# Editing an antibody against a WXG100 protein

The target is a WXG100 family type VII secretion protein from Lachnospiraceae, possibly just one domain of it. The site is a helical surface rich in glutamates, with nonpolar patches between them. The binder is an antibody Fv. All structures and effects on binding here are computed, and none has been measured.

Target: MTSNIRLNYEKVMREAARLDGEENVFEEQVKKICGVAERLRHEWESPASAVCIQKIEQIAEEMTETRKKMQQTIELIELVATRIQHAEEETKRMAEQL

Starting design: VH: EVQLVESGGGLVQPGGSLRLSCAASGFTFDKYWMNWVRQAPGKGLEWVSYINKDDTYIYYADSVKGRFTISRDNAKNSLYLQMNSLRAEDTAVYYCARRTRKNVGGLFSKSLDYWGQGTLVTVSS VL: DIVMTQSPLSLPVTPGEPASISCRSSQSLSVSNGPGFVDWYLQKPGQSPQLLIYLASNRASGVPDRFSGSGSGTDFTLKISRVEAEDVGVYYCMQSLKDPTFGQGTRLEIK

Co-folded model of the target and the binder:
Amino acid sequence: MTSNIRLNYEKVMREAARLDGEENVFEEQVKKICGVAERLRHEWESPASAVCIQKIEQIAEEMTETRKKMQQTIELIELVATRIQHAEEETKRMAEQL
Amino acid sequence: EVQLVESGGGLVQPGGSLRLSCAASGFTFDKYWMNWVRQAPGKGLEWVSYINKDDTYIYYADSVKGRFTISRDNAKNSLYLQMNSLRAEDTAVYYCARRTRKNVGGLFSKSLDYWGQGTLVTVSS
Amino acid sequence: DIVMTQSPLSLPVTPGEPASISCRSSQSLSVSNGPGFVDWYLQKPGQSPQLLIYLASNRASGVPDRFSGSGSGTDFTLKISRVEAEDVGVYYCMQSLKDPTFGQGTRLEIK
Repeated sequence: MTSNIRLNYEKVMREAARLDGEENVFEEQVKKICGVAERLRHEWESPASAVCIQKIEQIAEEMTETRKKMQQTIELIELVATRIQHAEEETKRMAEQL
Repeated sequence: EVQLVESGGGLVQPGGSLRLSCAASGFTFDKYWMNWVRQAPGKGLEWVSYINKDDTYIYYADSVKGRFTISRDNAKNSLYLQMNSLRAEDTAVYYCARRTRKNVGGLFSKSLDYWGQGTLVTVSS
Repeated sequence: DIVMTQSPLSLPVTPGEPASISCRSSQSLSVSNGPGFVDWYLQKPGQSPQLLIYLASNRASGVPDRFSGSGSGTDFTLKISRVEAEDVGVYYCMQSLKDPTFGQGTRLEIK
């Protein structure tokens, strides 16, 4: 079984760009969730509301951590794919000039 | 409107330290990679450092590596450059610059689409 | 580091005439036949640099269509179809494939 290592750079970069767009949408939802917690704090004063608000804020915090991991992954994909593809193409260019 | 305002420049002796600040407004700061670029008097542009959105990827020019530290505070919309062990060749106007988020067919541009007015650092006896 | 070499370094131009600035890199700046990772910046007298062209050929927002960029691989060109007085300044190419490096600059002057 031979390794089928093939890098379709253009498609990989398009998928990274798509994922970046989804990260932006995700962040907007986090902001909306935080807004709900803020409005509940203003409109509902009880021991029950304090618990609900705390849980909503915990969800927003977890979503923020997920967004950061998405961002880190997107940046890693772009860096690695570009470096691999460029290195292969530079090596080929230099060999063809010999 | 996008604004970047550098501050903290001044006169310092060789071996000294300075901390530059860049105040950002008019955009969502934590969505952008940020750069420092410098220009020695009468000379061309030299990239110094960049930092990604959440400070997990940080890169330096070889000429400043180990002496300069880039950082950001997204809650304060601020970018920083801590400059230690300053040398005469570090004398320059230091610009804060934003990396664009534009892409062309899925290829992300790394262009510097907005620049501040710069702050002068002079390193001399 | 990728070295960027501009020519000419000084470019006197009569208003209304075209201008052309060349930038050559020590390594290819294109990946997978994509556009080159080259930007062009203008620094007008007493001002900060401003972006003109990104990814070799795309005009930045607000940049007049008399500015155009072209090239691939290691050779890139900025053209101004009809130079105006407001175009005076120093033009820099920059590669962004790796950690950024700038060309030496081309001073465009009206003659």

H: and L: mark the binder's heavy and light chains, each numbered sequentially. Residues without a prefix belong to the target. Every step edits the best design so far and is compared with it.

## 1. H:N52D

Does H:N52D, in CDR-H2, raise binding?

Result: It doesn't; it lowers predicted binding, and the edit is dropped. H:N52 hydrogen-bonds to E75, whereas the variant cannot be placed reliably on the target. Aspartate probably fails because it swaps a hydrogen-bond donor for a negative charge beside a glutamate.

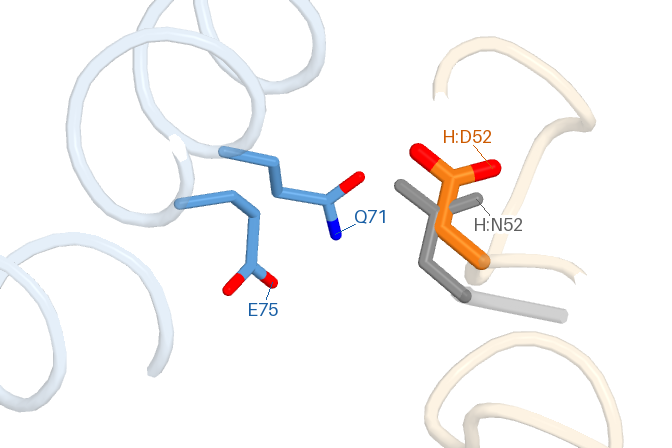
H:N52D near Q71 and E75, with the old side chain gray, the new one orange and target residues blue. Here and below, any dashes link polar atoms that lie close in one sampled model; the text goes by what most predictions agree on, which may be fewer bonds.

## 2. H:G106F

True or false: H:G106F, in CDR-H3, weakens the binder.

Result: False, it is predicted to bind more strongly, and the edit is kept. Glycine only grazes M13 and A17. Phenylalanine lies against Y9, E10, M13 and R14, and H:F108 gains I74 while losing D20. The ring likely helps by covering helix surface that glycine leaves bare.

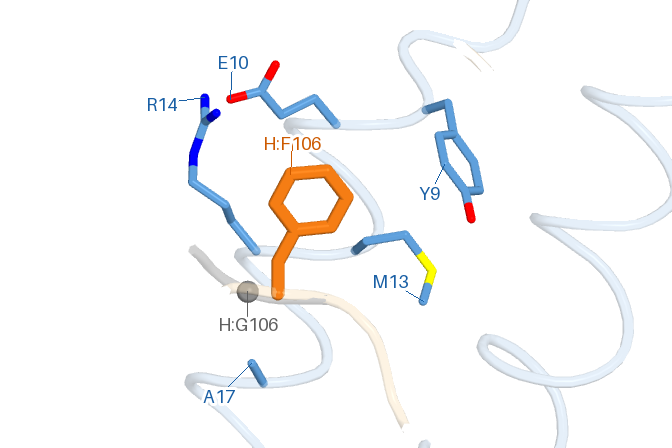
H:G106F with Y9, E10, M13, R14 and A17.

## 3. H:F108Y

Does H:F108Y, in CDR-H3, leave binding intact?

Result: Yes, predicted binding is essentially untouched, and phenylalanine stays. It nestles against M13, A16, A17, I74 and E78, while tyrosine only brushes A17, D20 and E78. That snug fit is apparently dispensable.

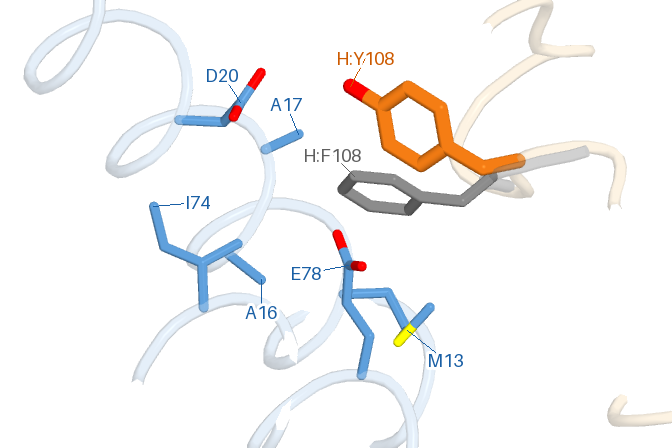
H:F108Y with M13, A16, A17, D20, I74 and E78.

## 4. L:S28L

With L:S28L in CDR-L1, would the binder lose grip?

Result: No, its modelled grip stays about the same, so the edit is set aside. Leucine keeps serine's backbone hydrogen bond to H86, adds another to E90 and leans on E89 and R93. Meanwhile H:N52 and H:K53 lose contacts with E75, perhaps offsetting the gain.

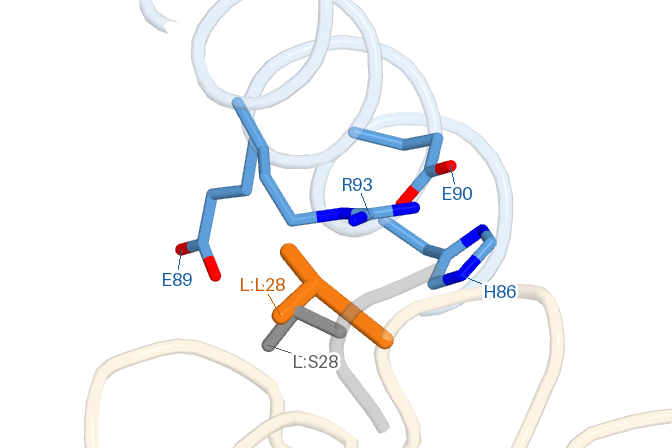
L:S28L with H86, E89, E90 and R93.

## 5. L:V31N

A colleague thinks L:V31N, in CDR-L1, binds more poorly. Is that true?

Result: Yes, predicted binding is far poorer, and valine stays. It sits against Y9, Q85 and H86, but asparagine yields no trustworthy model of the complex. A polar amide probably suits these ring faces less well than a nonpolar side chain.

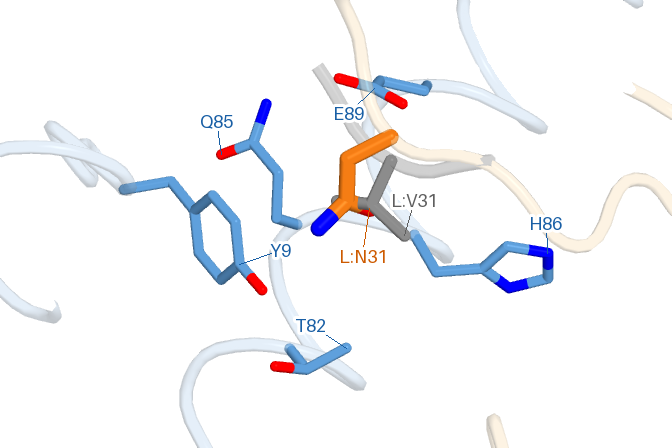
L:V31N laid onto the earlier design's pose, with Y9, T82, Q85, H86 and E89.

## 6. H:W33Y and L:S28L

Does pairing H:W33Y, in CDR-H1, with L:S28L raise binding?

Result: It does in the prediction, and both edits are kept. Tryptophan hydrogen-bonds to E75 and rests against E75 and L79. Tyrosine gives up L79 but hydrogen-bonds to both Q71 and E75. Leucine repeats its contacts from step 4. Since it is neutral alone, tyrosine seems to make the difference, though it may need leucine's support.

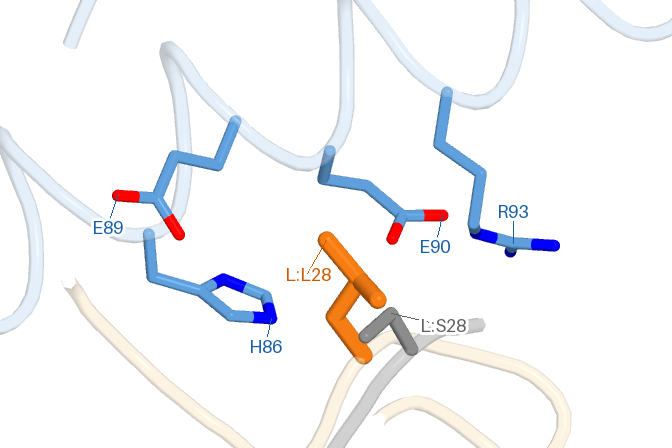
L:S28L with H86, E89, E90 and R93.

## 7. H:Y50H

True or false: H:Y50H, in CDR-H2, makes a weaker binder.

Result: False, computed binding strengthens, and histidine is carried forward. Neither side chain steadily touches the target. Elsewhere, H:N52 regains contact with E75 and H:K31 loses its salt bridge to E27. These contacts don't clearly explain the gain.

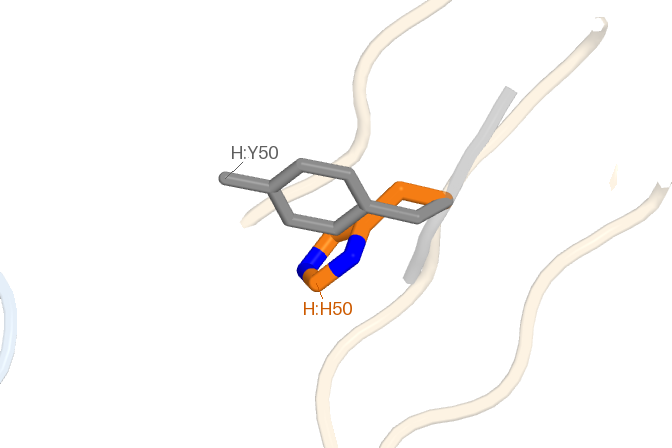
H:Y50H, with no target residue close enough to draw.

## 8. H:K31R

Does binding survive H:K31R, in CDR-H1?

Result: Yes, it is predicted to be nearly unchanged, and lysine stays. Both residues form a salt bridge with E28 and sit near the like charge of the target's K31. Arginine also rests on E27, to no evident benefit.

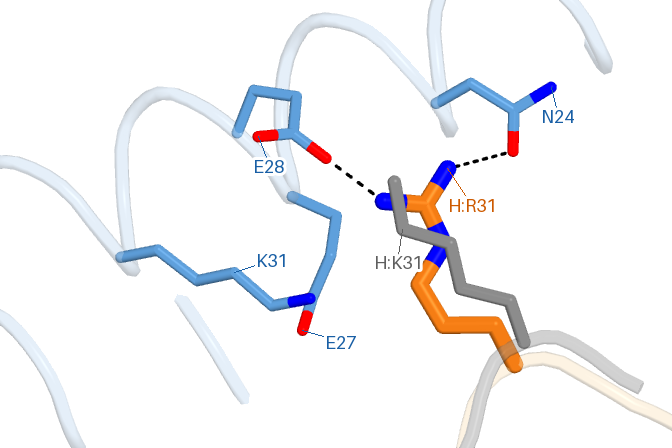
H:K31R with the target's N24, E27, E28 and K31.

## 9. H:F108R

Would H:F108R loosen the binder's grip?

Result: No, the expected grip is much the same, and the edit is not kept. Arginine trades phenylalanine's nonpolar contacts for salt bridges with D20 and E78, while H:K110 loses its own bridge to E78. This patch, greasy with an acidic rim, seems to accept either chemistry.

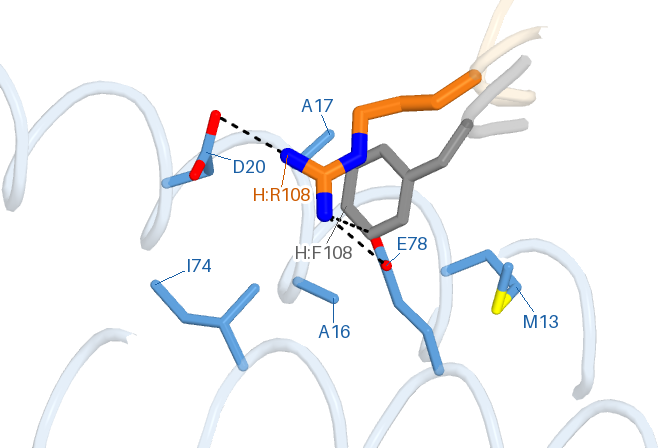
H:F108R with M13, A16, A17, D20, I74 and E78.

## 10. H:K31Y and H:L107Q

Is a colleague right that H:K31Y with H:L107Q, in CDR-H3, binds more poorly?

Result: No, predicted binding is comparable, and neither edit is adopted. Tyrosine lies against E27, giving up both lysine's bridge to E28 and its closeness to the target's K31. Glutamine, like leucine, only skims Y9. Both positions look tolerant here, although opposing effects could cancel.

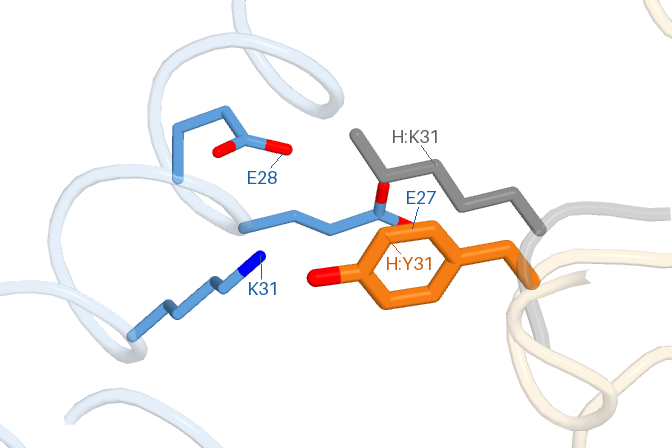
H:K31Y with the target's E27, E28 and K31.

## 11. H:K110S

Does H:K110S, in CDR-H3, strengthen binding?

Result: It doesn't; predicted binding falls sharply, and lysine stays. Its salt bridge with E78 disappears, serine makes no lasting contact, and H:F108 loses A16. A positive partner for E78 appears important. In step 9, where this bridge is also lost, H:R108 may stand in for it.

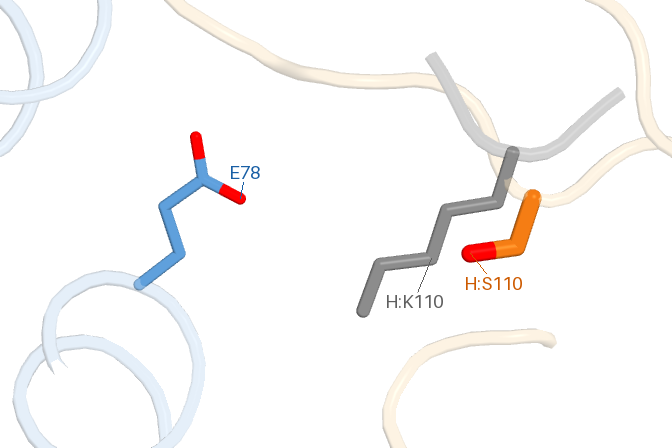
H:K110S with E78.

## 12. L:V31L

True or false: L:V31L weakens binding.

Result: False, modelled binding barely shifts, and valine stays. Leucine keeps Y9, Q85 and H86 and also reaches E89. Together with step 5, this suggests that nonpolar character matters more here than exact size.

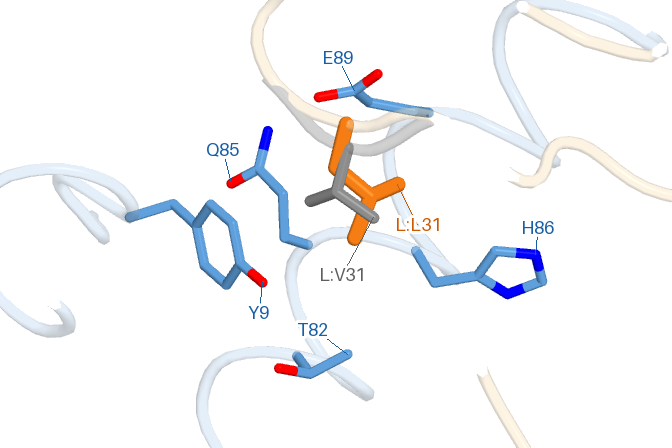
L:V31L with Y9, T82, Q85, H86 and E89.

## 13. H:F108E and L:L28E

Do H:F108E and L:L28E together leave binding intact?

Result: No, they severely impair predicted binding, and both are dropped. The model finds no dependable arrangement of the complex. One glutamate replaces a ring beside D20 and E78, the other a leucine beside E89 and E90. Repulsion is plausible at either spot, but the blame cannot be divided.

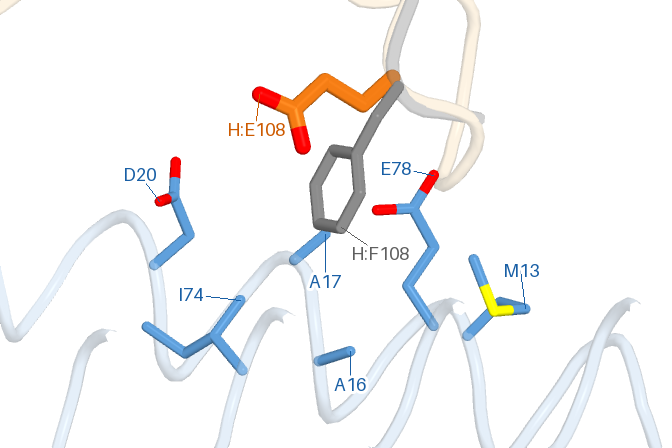
H:F108E laid onto the earlier design's pose, with M13, A16, A17, D20, I74 and E78.

## 14. L:L28W

Would the L:L28W variant lose grip?

Result: Yes, its computed grip loosens greatly, and leucine stays. Tryptophan retains H86 and R93 but loses E89 and the backbone hydrogen bond to E90. Neighboring L:S26 and L:Q27 lose contacts too, suggesting that the bulky ring unsettles the loop.

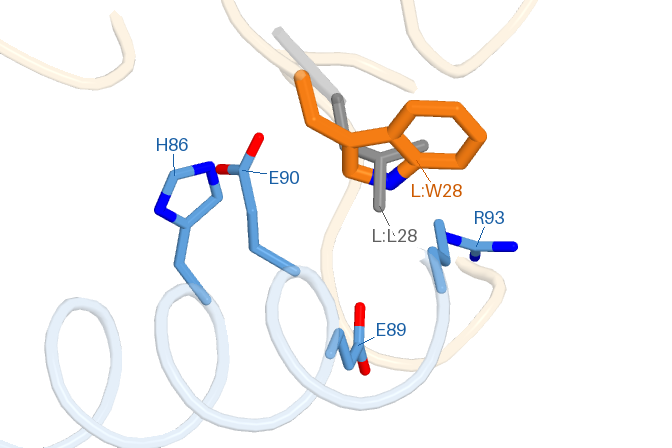
L:L28W with H86, E89, E90 and R93.

## 15. H:Y33R and L:L28V

A colleague expects poorer binding from H:Y33R with L:L28V. Do you agree?

Result: The prediction sides with the colleague, and both edits are dropped. Arginine forms a salt bridge with E75 but gives up tyrosine's close fit there and its hydrogen bond to Q71. The shorter valine keeps H86 and R93 but loses E89 and E90. Either edit could be responsible.

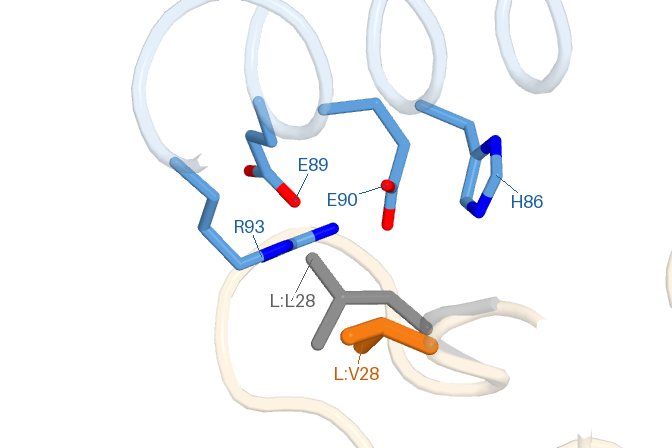
L:L28V with H86, E89, E90 and R93.

## 16. H:K31R and H:K53N

Does H:K31R with H:K53N, in CDR-H2, raise binding?

Result: It does in the model, and both are kept. H:K53 bridges to E23 and E27 and bonds to Q71, but lies near the positive R67. Asparagine instead hydrogen-bonds to Q71, Q72 and the backbone of K68. H:R31 leaves E28 to bridge with E23, bond to N24 and Q71, and rest against E27 and R67, despite R67's like charge. H:D30 now pairs with R67. Arginine alone is neutral in step 8, so asparagine may open room for this rearrangement, though it is untested by itself.

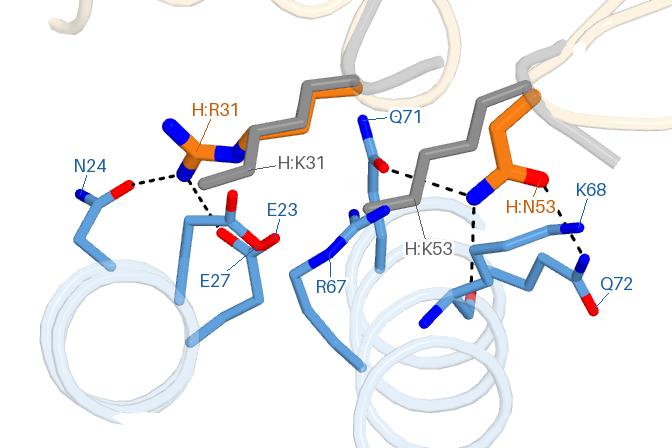
H:K53N and H:K31R, the old binder laid onto the new pose, with E23, N24, E27, R67, K68, Q71 and Q72.

## What this target wants

The best design overall comes from step 16 and carries H:K31R, H:W33Y, H:Y50H, H:K53N, H:G106F and L:S28L. Its interface is modelled with confidence, and it is predicted to bind far better than the start.

Final design: VH: EVQLVESGGGLVQPGGSLRLSCAASGFTFDRYYMNWVRQAPGKGLEWVSHINNDDTYIYYADSVKGRFTISRDNAKNSLYLQMNSLRAEDTAVYYCARRTRKNVGFLFSKSLDYWGQGTLVTVSS VL: DIVMTQSPLSLPVTPGEPASISCRSSQLLSVSNGPGFVDWYLQKPGQSPQLLIYLASNRASGVPDRFSGSGSGTDFTLKISRVEAEDVGVYYCMQSLKDPTFGQGTRLEIK

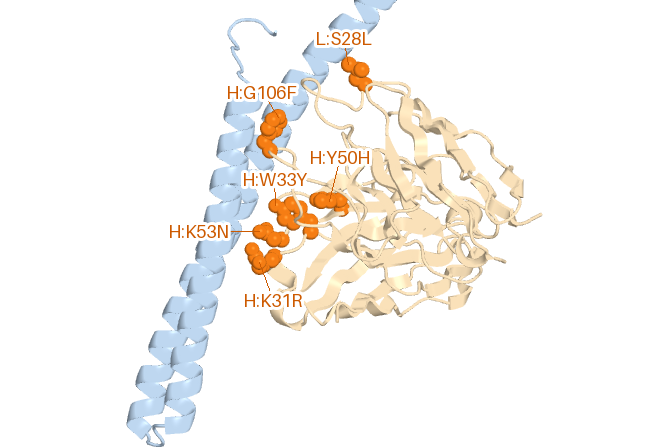
The final complex, target pale blue and binder pale orange, with side chains that differ from the start as orange spheres.

The predictions favor an aromatic ring at H:106 over M13 and R14, and a positive partner for E78, supplied by H:K110. H:108 accepts phenylalanine, tyrosine or arginine. Around Q71 and E75, they favor tyrosine at H:33 and neutral amides at H:52 and H:53, the latter together with H:R31. Histidine is preferred at H:50 for unclear reasons. On the light chain, they favor valine or leucine at L:31 against Y9 and H86, while leucine fits L:28.

They argue against acidic side chains beside the target's own acids, asparagine at L:31, tryptophan at L:28, and leaving E78 without a partner.